Reading the interface between a minibinder and TfmS

The target is the TfmS protein from Pseudomonadota: MAKLKLNPEPTFKADVPVPVPGAGPVKVKFTFKWRKRDEIVDWLESAKDMTDAEIIMDSAIGWELDDEFNAENAERLCNTYTGAGREFVNTYLDELRGVRTKN

The starting design is an 87-residue minibinder: SSGKETFTFRFDNGLEITVEIDAKKGIVKIVSVKGDVNAEEIYDAAEEIYKEIKKEFPNLPLTFNQLRILLYMAWFFGEEFSLKLKQ

The two are predicted to dock like this:
Amino acid sequence: MAKLKLNPEPTFKADVPVPVPGAGPVKVKFTFKWRKRDEIVDWLESAKDMTDAEIIMDSAIGWELDDEFNAENAERLCNTYTGAGREFVNTYLDELRGVRTKN
Amino acid sequence: SSGKETFTFRFDNGLEITVEIDAKKGIVKIVSVKGDVNAEEIYDAAEEIYKEIKKEFPNLPLTFNQLRILLYMAWFFGEEFSLKLKQ
Repeated sequence: MAKLKLNPEPTFKADVPVPVPGAGPVKVKFTFKWRKRDEIVDWLESAKDMTDAEIIMDSAIGWELDDEFNAENAERLCNTYTGAGREFVNTYLDELRGVRTKN
Repeated sequence: SSGKETFTFRFDNGLEITVEIDAKKGIVKIVSVKGDVNAEEIYDAAEEIYKEIKKEFPNLPLTFNQLRILLYMAWFFGEEFSLKLKQ
């Protein structure tokens, strides 16, 4: 049974739908940093000066890919799948804001 | 006149975004974001708004990333946010 904790875990997991040409979206599970309201403001201010790969490394601590989670592979992900960075940020913001998901 | 221009963008999904640009001072402000939307819909709006801004202000050194983040902030917090551009 899920409980609301006032001191929650430092991370949460969510699937990022990475667009793959010719195949449609492929879900990649990321472990995101749980940012509180004031941390979100600070993060977004800094994100104006970041690439998408830098945002991934700043906002997540891991992914469920066979490849190692590191800056080089985050850059390769974003360069190989040009929609990955966009979908990462969209997923992260929706989860932090609590936007309802329709099934 | 003052050099400030205000633009209201309306989208088929009900999203309405009001932007104020002072090109002389290099200030871009998101005045309001109204609508029950998700982050993808903000991203799509940012693409369209960016195209219009570059058309009207081709020499304004605003990047797409700056605009989308500013829009995310205004949308997420329900507040005005502005950015002073380097010129």

The site on the target is mostly helical. It offers hydrophobic side chains, including Ile40, Leu44, Val89 and Leu93, among charged ones such as Arg37, Lys48, Asp94 and Arg97. All structures and binding effects here come from computation, not measurement. Each mutant is made from, and compared with, the best design so far, called the parent. Edits are always in the binder.

We begin with p.Met73Tyr, p.Phe76Glu and p.Phe77Gln, in the binder's second helix. Met73 touches target Leu44 and Glu45; Phe76, target Ile40, Leu93, Leu96 and Arg97; and Phe77, target Arg37, Ile40 and Val41. This mutant is predicted to be a far weaker hit than the parent. The pose shifts, and although Tyr73 hydrogen-bonds to target Arg37, Gln77 makes little contact and Glu76 lies near target Asp94. Lost aromatic packing and charge repulsion probably both contribute.

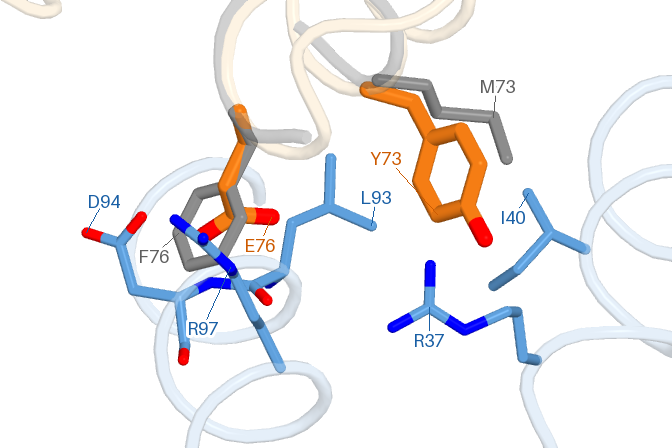
Edits p.Phe76Glu and p.Met73Tyr, old binder overlaid on the new pose, with old side chains gray, new ones orange, and target Arg37, Ile40 and Asp94 blue. The close-ups each come from a single predicted structure, whose polar contacts are dashed; some don't hold up in repeat predictions, and the text doesn't count them.

The edit p.Phe76Lys alone replaces the ring lying against target Ile40, Leu93, Leu96 and Arg97. In the model, this variant looks like a far worse binder than the parent. The pose shifts, and Lys76 forms a salt bridge with target Asp94 and hydrogen bonds with Asn90 and Arg97. These polar contacts apparently cannot replace the hydrophobic ones.

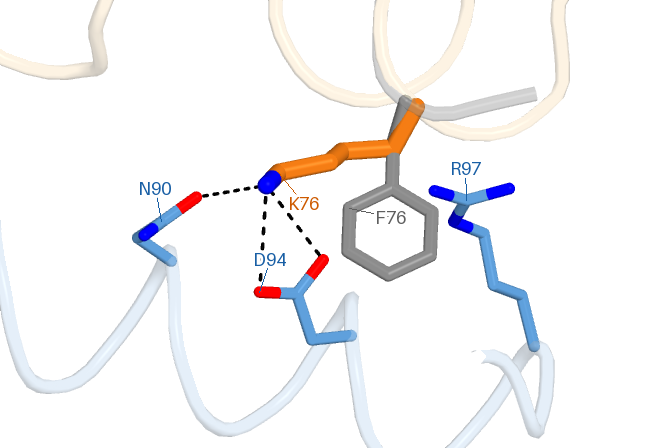
Edit p.Phe76Lys with target Asn90, Asp94 and Arg97, the old binder overlaid on the new pose.

With p.Phe76Met, the same ring gives way to a flexible hydrophobic chain. The predicted effect is that binding gets weaker. Met76 keeps the ring's partners, while binder Asn65, Arg68 and Tyr72 lose polar contacts. A rigid, flat ring probably fills this patch better.

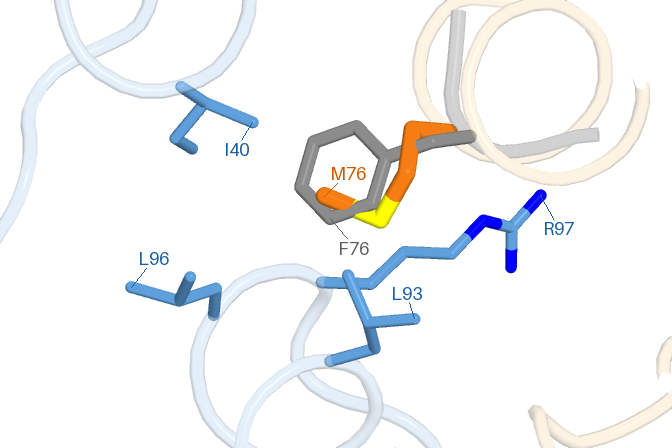
Edit p.Phe76Met among target Ile40, Leu93, Leu96 and Arg97.

In the first helix, p.Glu40Ser shortens a residue that only grazes target Asn90. The variant behaves in the model as an improved binder and becomes the parent. Ser40 also just grazes Asn90, but neighbouring binder Glu41 gains a salt bridge to target Lys102. The benefit may be indirect; the edited residue's own contacts do not explain it.

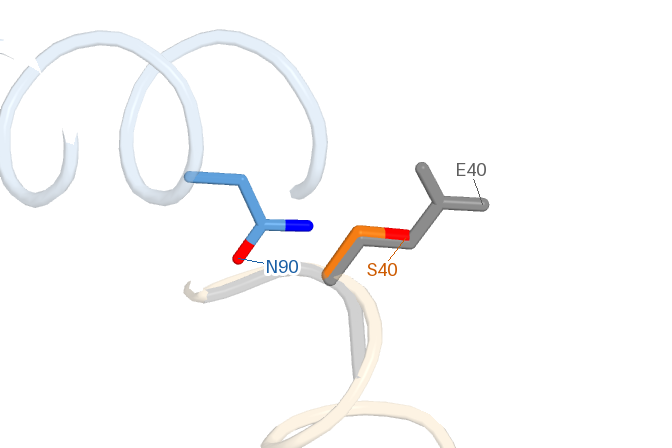
Edit p.Glu40Ser beside target Asn90.

Next come p.Asn38Tyr, p.Glu41Trp and p.Met73Trp. Loop residue Asn38 brushes target Asp94 and Val99, Glu41 pairs with target Lys102, and Met73 rests on target Leu44 and Glu45. The computed verdict is greatly reduced binding. Tyr38 and Trp73 gain packing, but the salt bridge disappears and binder Trp75 loses contacts with target Arg97 and Val99. The added bulk may disturb the surrounding fit.

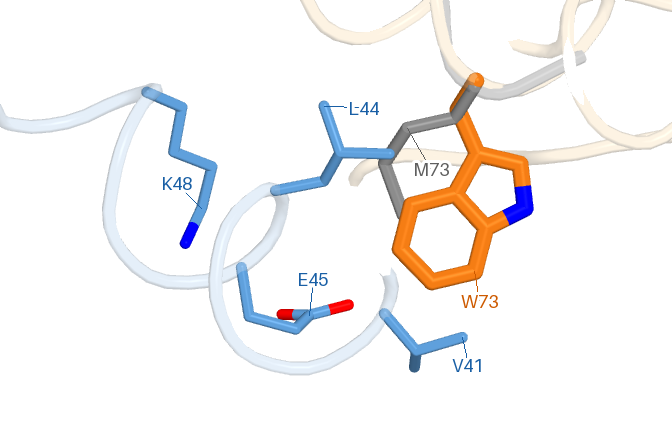
Edit p.Met73Trp with target Val41, Leu44, Glu45 and Lys48.

Another mutant combines p.Val37Glu, p.Tyr43Gln and p.Leu83Trp. Tyr43 leans on target Arg86, while loop residue Val37 skims target Arg97, Val99 and Lys102, and strand residue Leu83 skims target Lys48. Think of this set as a large predicted downgrade to binding. Glu37 takes over target Lys102 from binder Glu41, and Trp83 engages target Glu45 and Lys48, but Gln43 hardly reaches Arg86. Losing the tyrosine ring may matter, though its effect is not isolated.

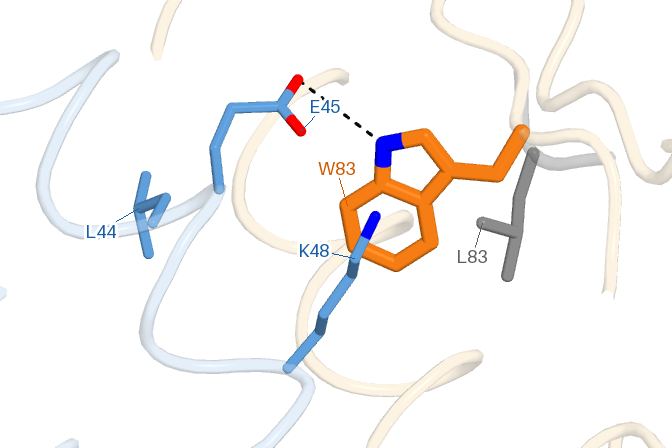
Edit p.Leu83Trp near target Leu44, Glu45 and Lys48.

Now consider p.Ser2Pro, p.Ile69Phe and p.Met73Glu. Ser2 has no lasting contact, Ile69 in the second helix meets target Leu44, Ala47 and Lys48, and Met73 meets target Leu44 and Glu45. This binder is predicted to be a stronger hit than the parent, and all three edits carry forward. Phe69 extends its reach to target Ile55 and Val89, and Glu73 forms a salt bridge with target Lys48 despite lying near Glu45. Fuller hydrophobic packing plausibly helps, but the edits cannot be credited separately.

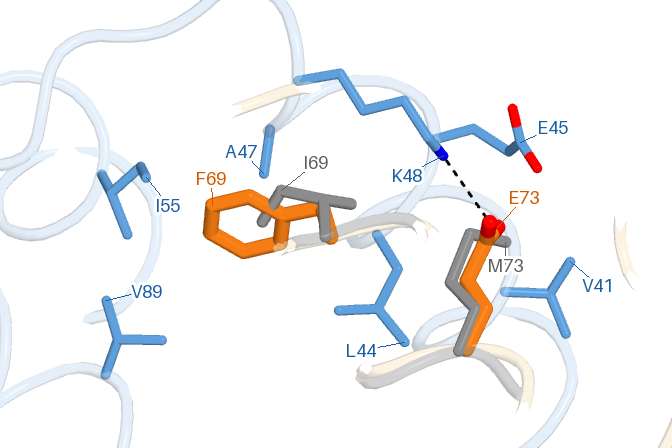
Edits p.Ile69Phe and p.Met73Glu with target Leu44, Glu45, Lys48, Ile55 and Val89.

The edits p.Tyr43Trp, p.Asn65Gln and p.Glu73Val change residues that contact, respectively, target Arg86, the Met50 backbone, and Leu44, Glu45 and Lys48. The modelled variant looks like a worse binder than the parent. Trp43 stays on Arg86 and Gln65 adds a hydrogen bond to the target's Ala47 backbone, but Val73 retains only Leu44. Binder Arg68 also loses its salt bridge to target Asp52. Several small losses may add up.

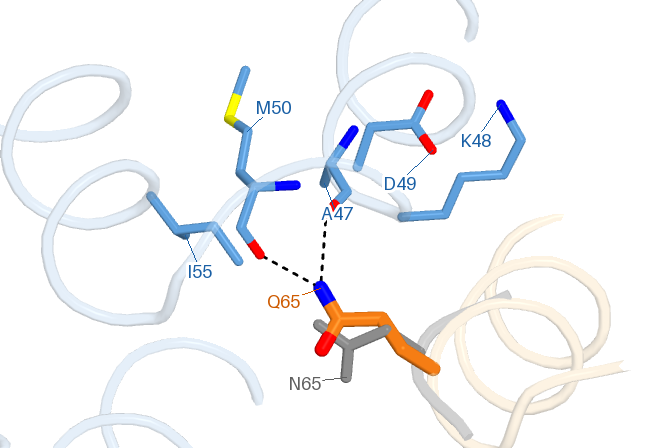
Edit p.Asn65Gln beside target Ala47, Lys48 and Met50.

The edit p.Phe76Tyr adds a hydroxyl to the ring among target Ile40, Leu93, Leu96 and Arg97. The expected effect is that binding gets neither stronger nor weaker, so the parent stays. Tyr76 keeps those contacts and hydrogen-bonds to the Leu96 backbone. Set beside the methionine and lysine mutants, this suggests that the ring is what matters.

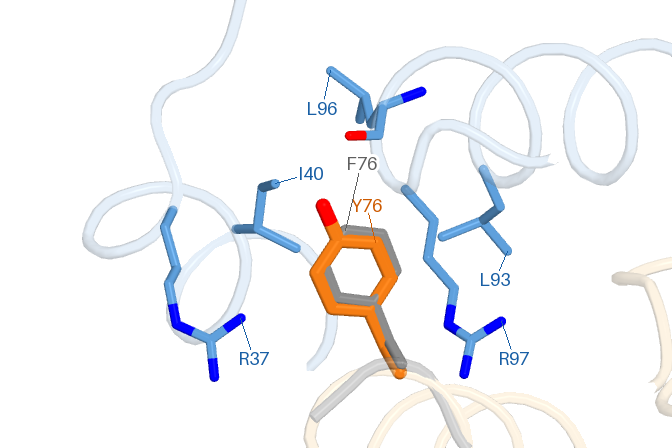
Edit p.Phe76Tyr among target Ile40, Leu93, Leu96 and Arg97.

With p.Glu73Gln, the charge paired with target Lys48 and close to Glu45 is removed. The variant behaves in the model as a binder equivalent to the parent. Gln73 hydrogen-bonds to both and still touches target Leu44. Lost attraction and relieved repulsion may cancel.

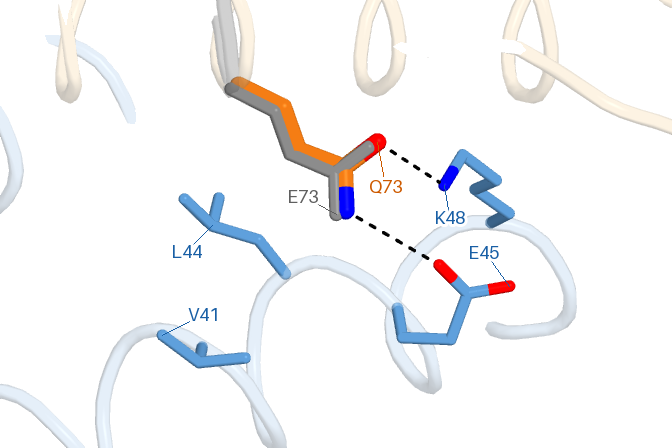
Edit p.Glu73Gln with target Leu44, Glu45 and Lys48.

The edit p.Glu41Ile replaces the salt-bridge partner of target Lys102. The computed verdict is essentially unchanged binding. Ile41 finds no stable partner, so the bridge seems to contribute little, as is common for charge pairs exposed to water.

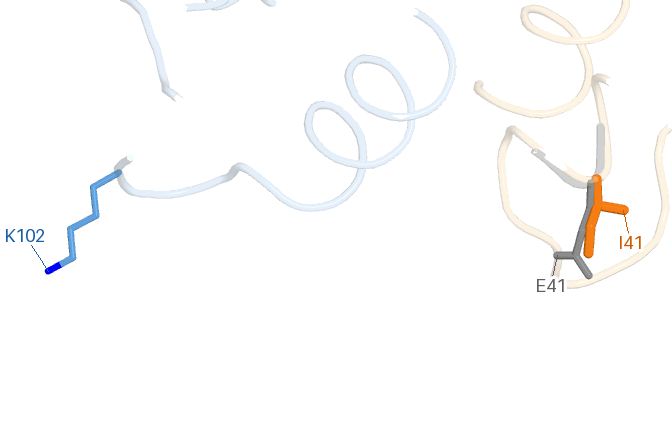
Edit p.Glu41Ile with target Lys102.

Now take p.Phe69Val, p.Glu73Val and p.Glu79Ile. Phe69 spans target Leu44, Ala47, Lys48, Ile55 and Val89, while Glu73 and loop residue Glu79 pair with target Lys48 and Arg37, respectively. Think of this set as a large downgrade to predicted binding. Val69 reaches only Leu44 and Lys48, and both salt bridges vanish. The small valine at 69 probably leaves a gap, though the other edits may share the cost.

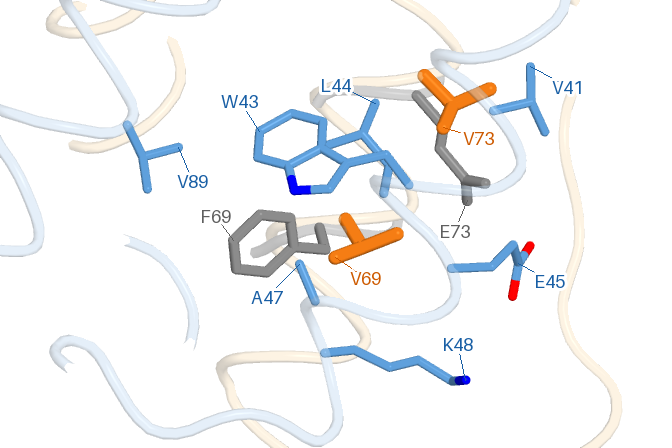
Edits p.Phe69Val and p.Glu73Val with target Leu44, Ala47, Lys48 and Val89.

On its own, p.Glu79Tyr replaces the acid paired with target Arg37. This binder is predicted to be a hit comparable to the parent. Tyr79 makes only glancing contact with Arg37, suggesting that this salt bridge is also dispensable.

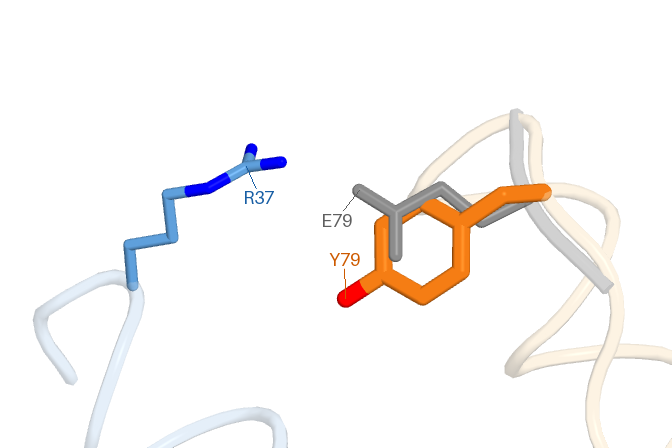
Edit p.Glu79Tyr beside target Arg37.

The next mutant carries p.Asn38Asp, p.Glu73Leu and p.Phe81His. Asn38 lightly contacts target Asp94, Val99, Thr101 and Lys102, Glu73 pairs with target Lys48, and strand residue Phe81 brushes target Glu45. The modelled variant binds about as well as the parent. Asp38 pairs with Lys102 but sits near the like charge of Asp94, Leu73 touches only target Leu44, and His81 has no lasting partner. Gains and losses may balance, or all be small.

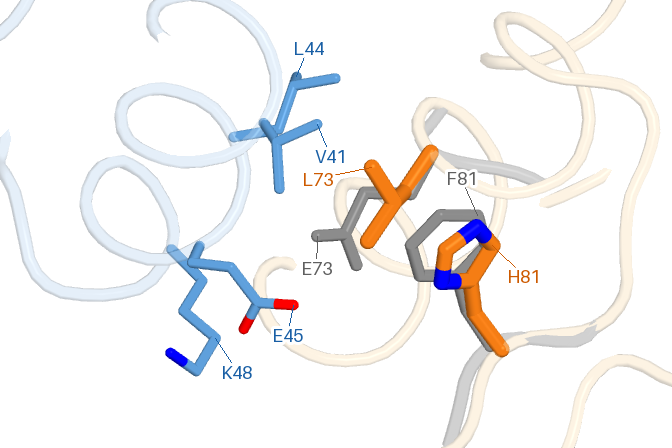
Edits p.Glu73Leu and p.Phe81His with target Leu44, Glu45 and Lys48.

The edit p.Asp36Glu lengthens a loop residue whose backbone hydrogen-bonds to target Lys102. The predicted verdict is about the same binding. Glu36 keeps only a faint contact there, so that hydrogen bond appears to matter little.

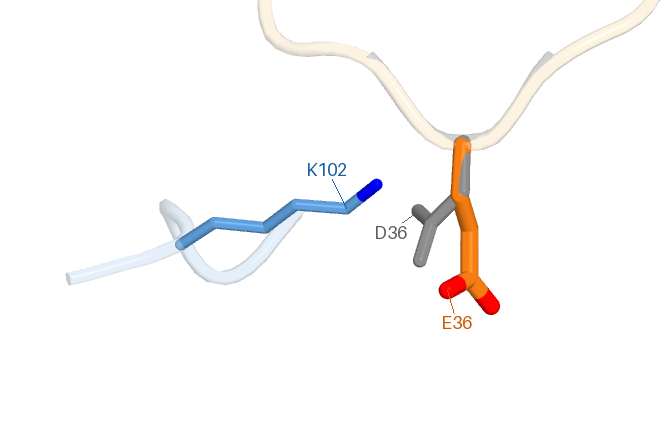
Edit p.Asp36Glu near target Lys102.

Consider p.Asn38Gln, p.Tyr43Phe and p.Phe77Tyr together. Asn38 lies loosely by target Asp94, Tyr43 rests on target Arg86, and Phe77 covers target Arg37, Ile40 and Val41. Binding is expected to get neither stronger nor weaker. Gln38 settles against Asp94, Phe43 keeps Arg86, and Tyr77 trades its Ile40 contact for hydrogen bonds to the Arg37 and Val41 backbone. Keeping both rings probably preserves most of the packing.

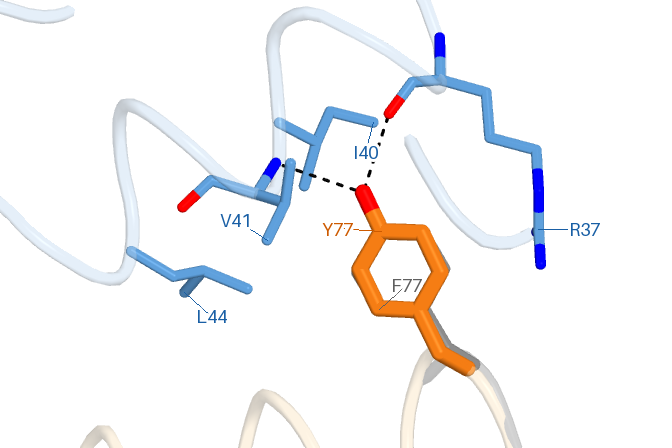
Edit p.Phe77Tyr with target Arg37, Ile40 and Val41.

In the second helix, p.Tyr72Asn replaces a side chain that touches target Val89 and Leu93 and hydrogen-bonds to Asn90. Think of it as a neutral edit for predicted binding. Asn72 keeps only Leu93, and binder Trp75 loses its own contact with that residue. The contacts do not explain why this is tolerated.

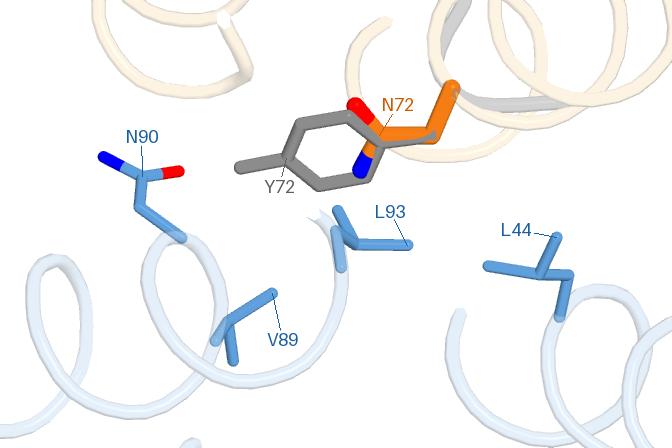
Edit p.Tyr72Asn with target Val89, Asn90 and Leu93.

The best design overall carries p.Ser2Pro, p.Glu40Ser, p.Ile69Phe and p.Met73Glu. Its interface is modelled with confidence, and it is predicted to bind far better than the start.

Its sequence is: SPGKETFTFRFDNGLEITVEIDAKKGIVKIVSVKGDVNASEIYDAAEEIYKEIKKEFPNLPLTFNQLRFLLYEAWFFGEEFSLKLKQ

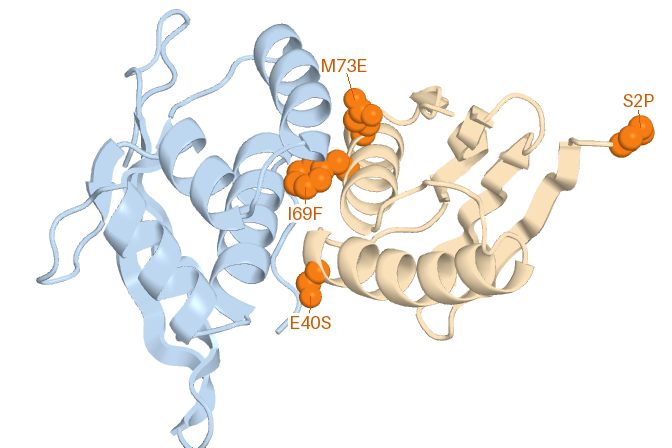
The whole final complex, target pale blue and binder pale orange, with side chains that differ from the start as orange spheres.

The predictions favor a binder whose second helix lays aromatic rings on the target's hydrophobic surface. That means phenylalanine at binder position 69, reaching target Ile55 and Val89, and phenylalanine or tyrosine at 76, against target Ile40, Leu93 and Leu96. The evidence is cleanest at 76. Support for Phe69, for a ring at 77 by target Val41, and for a ring at 43 on target Arg86 comes only from combined edits.

Elsewhere on the binder, the predictions prefer serine to glutamate at 40. Position 73 accepts glutamate or glutamine, and leucine in one combination, while 36, 41, 72 and 79 tolerate the single edits tried. What the predictions disfavor is a charged or non-aromatic residue at 76, along with combinations that shrink 69, strip the ring from 43, or crowd 38, 41 and 73 with large rings.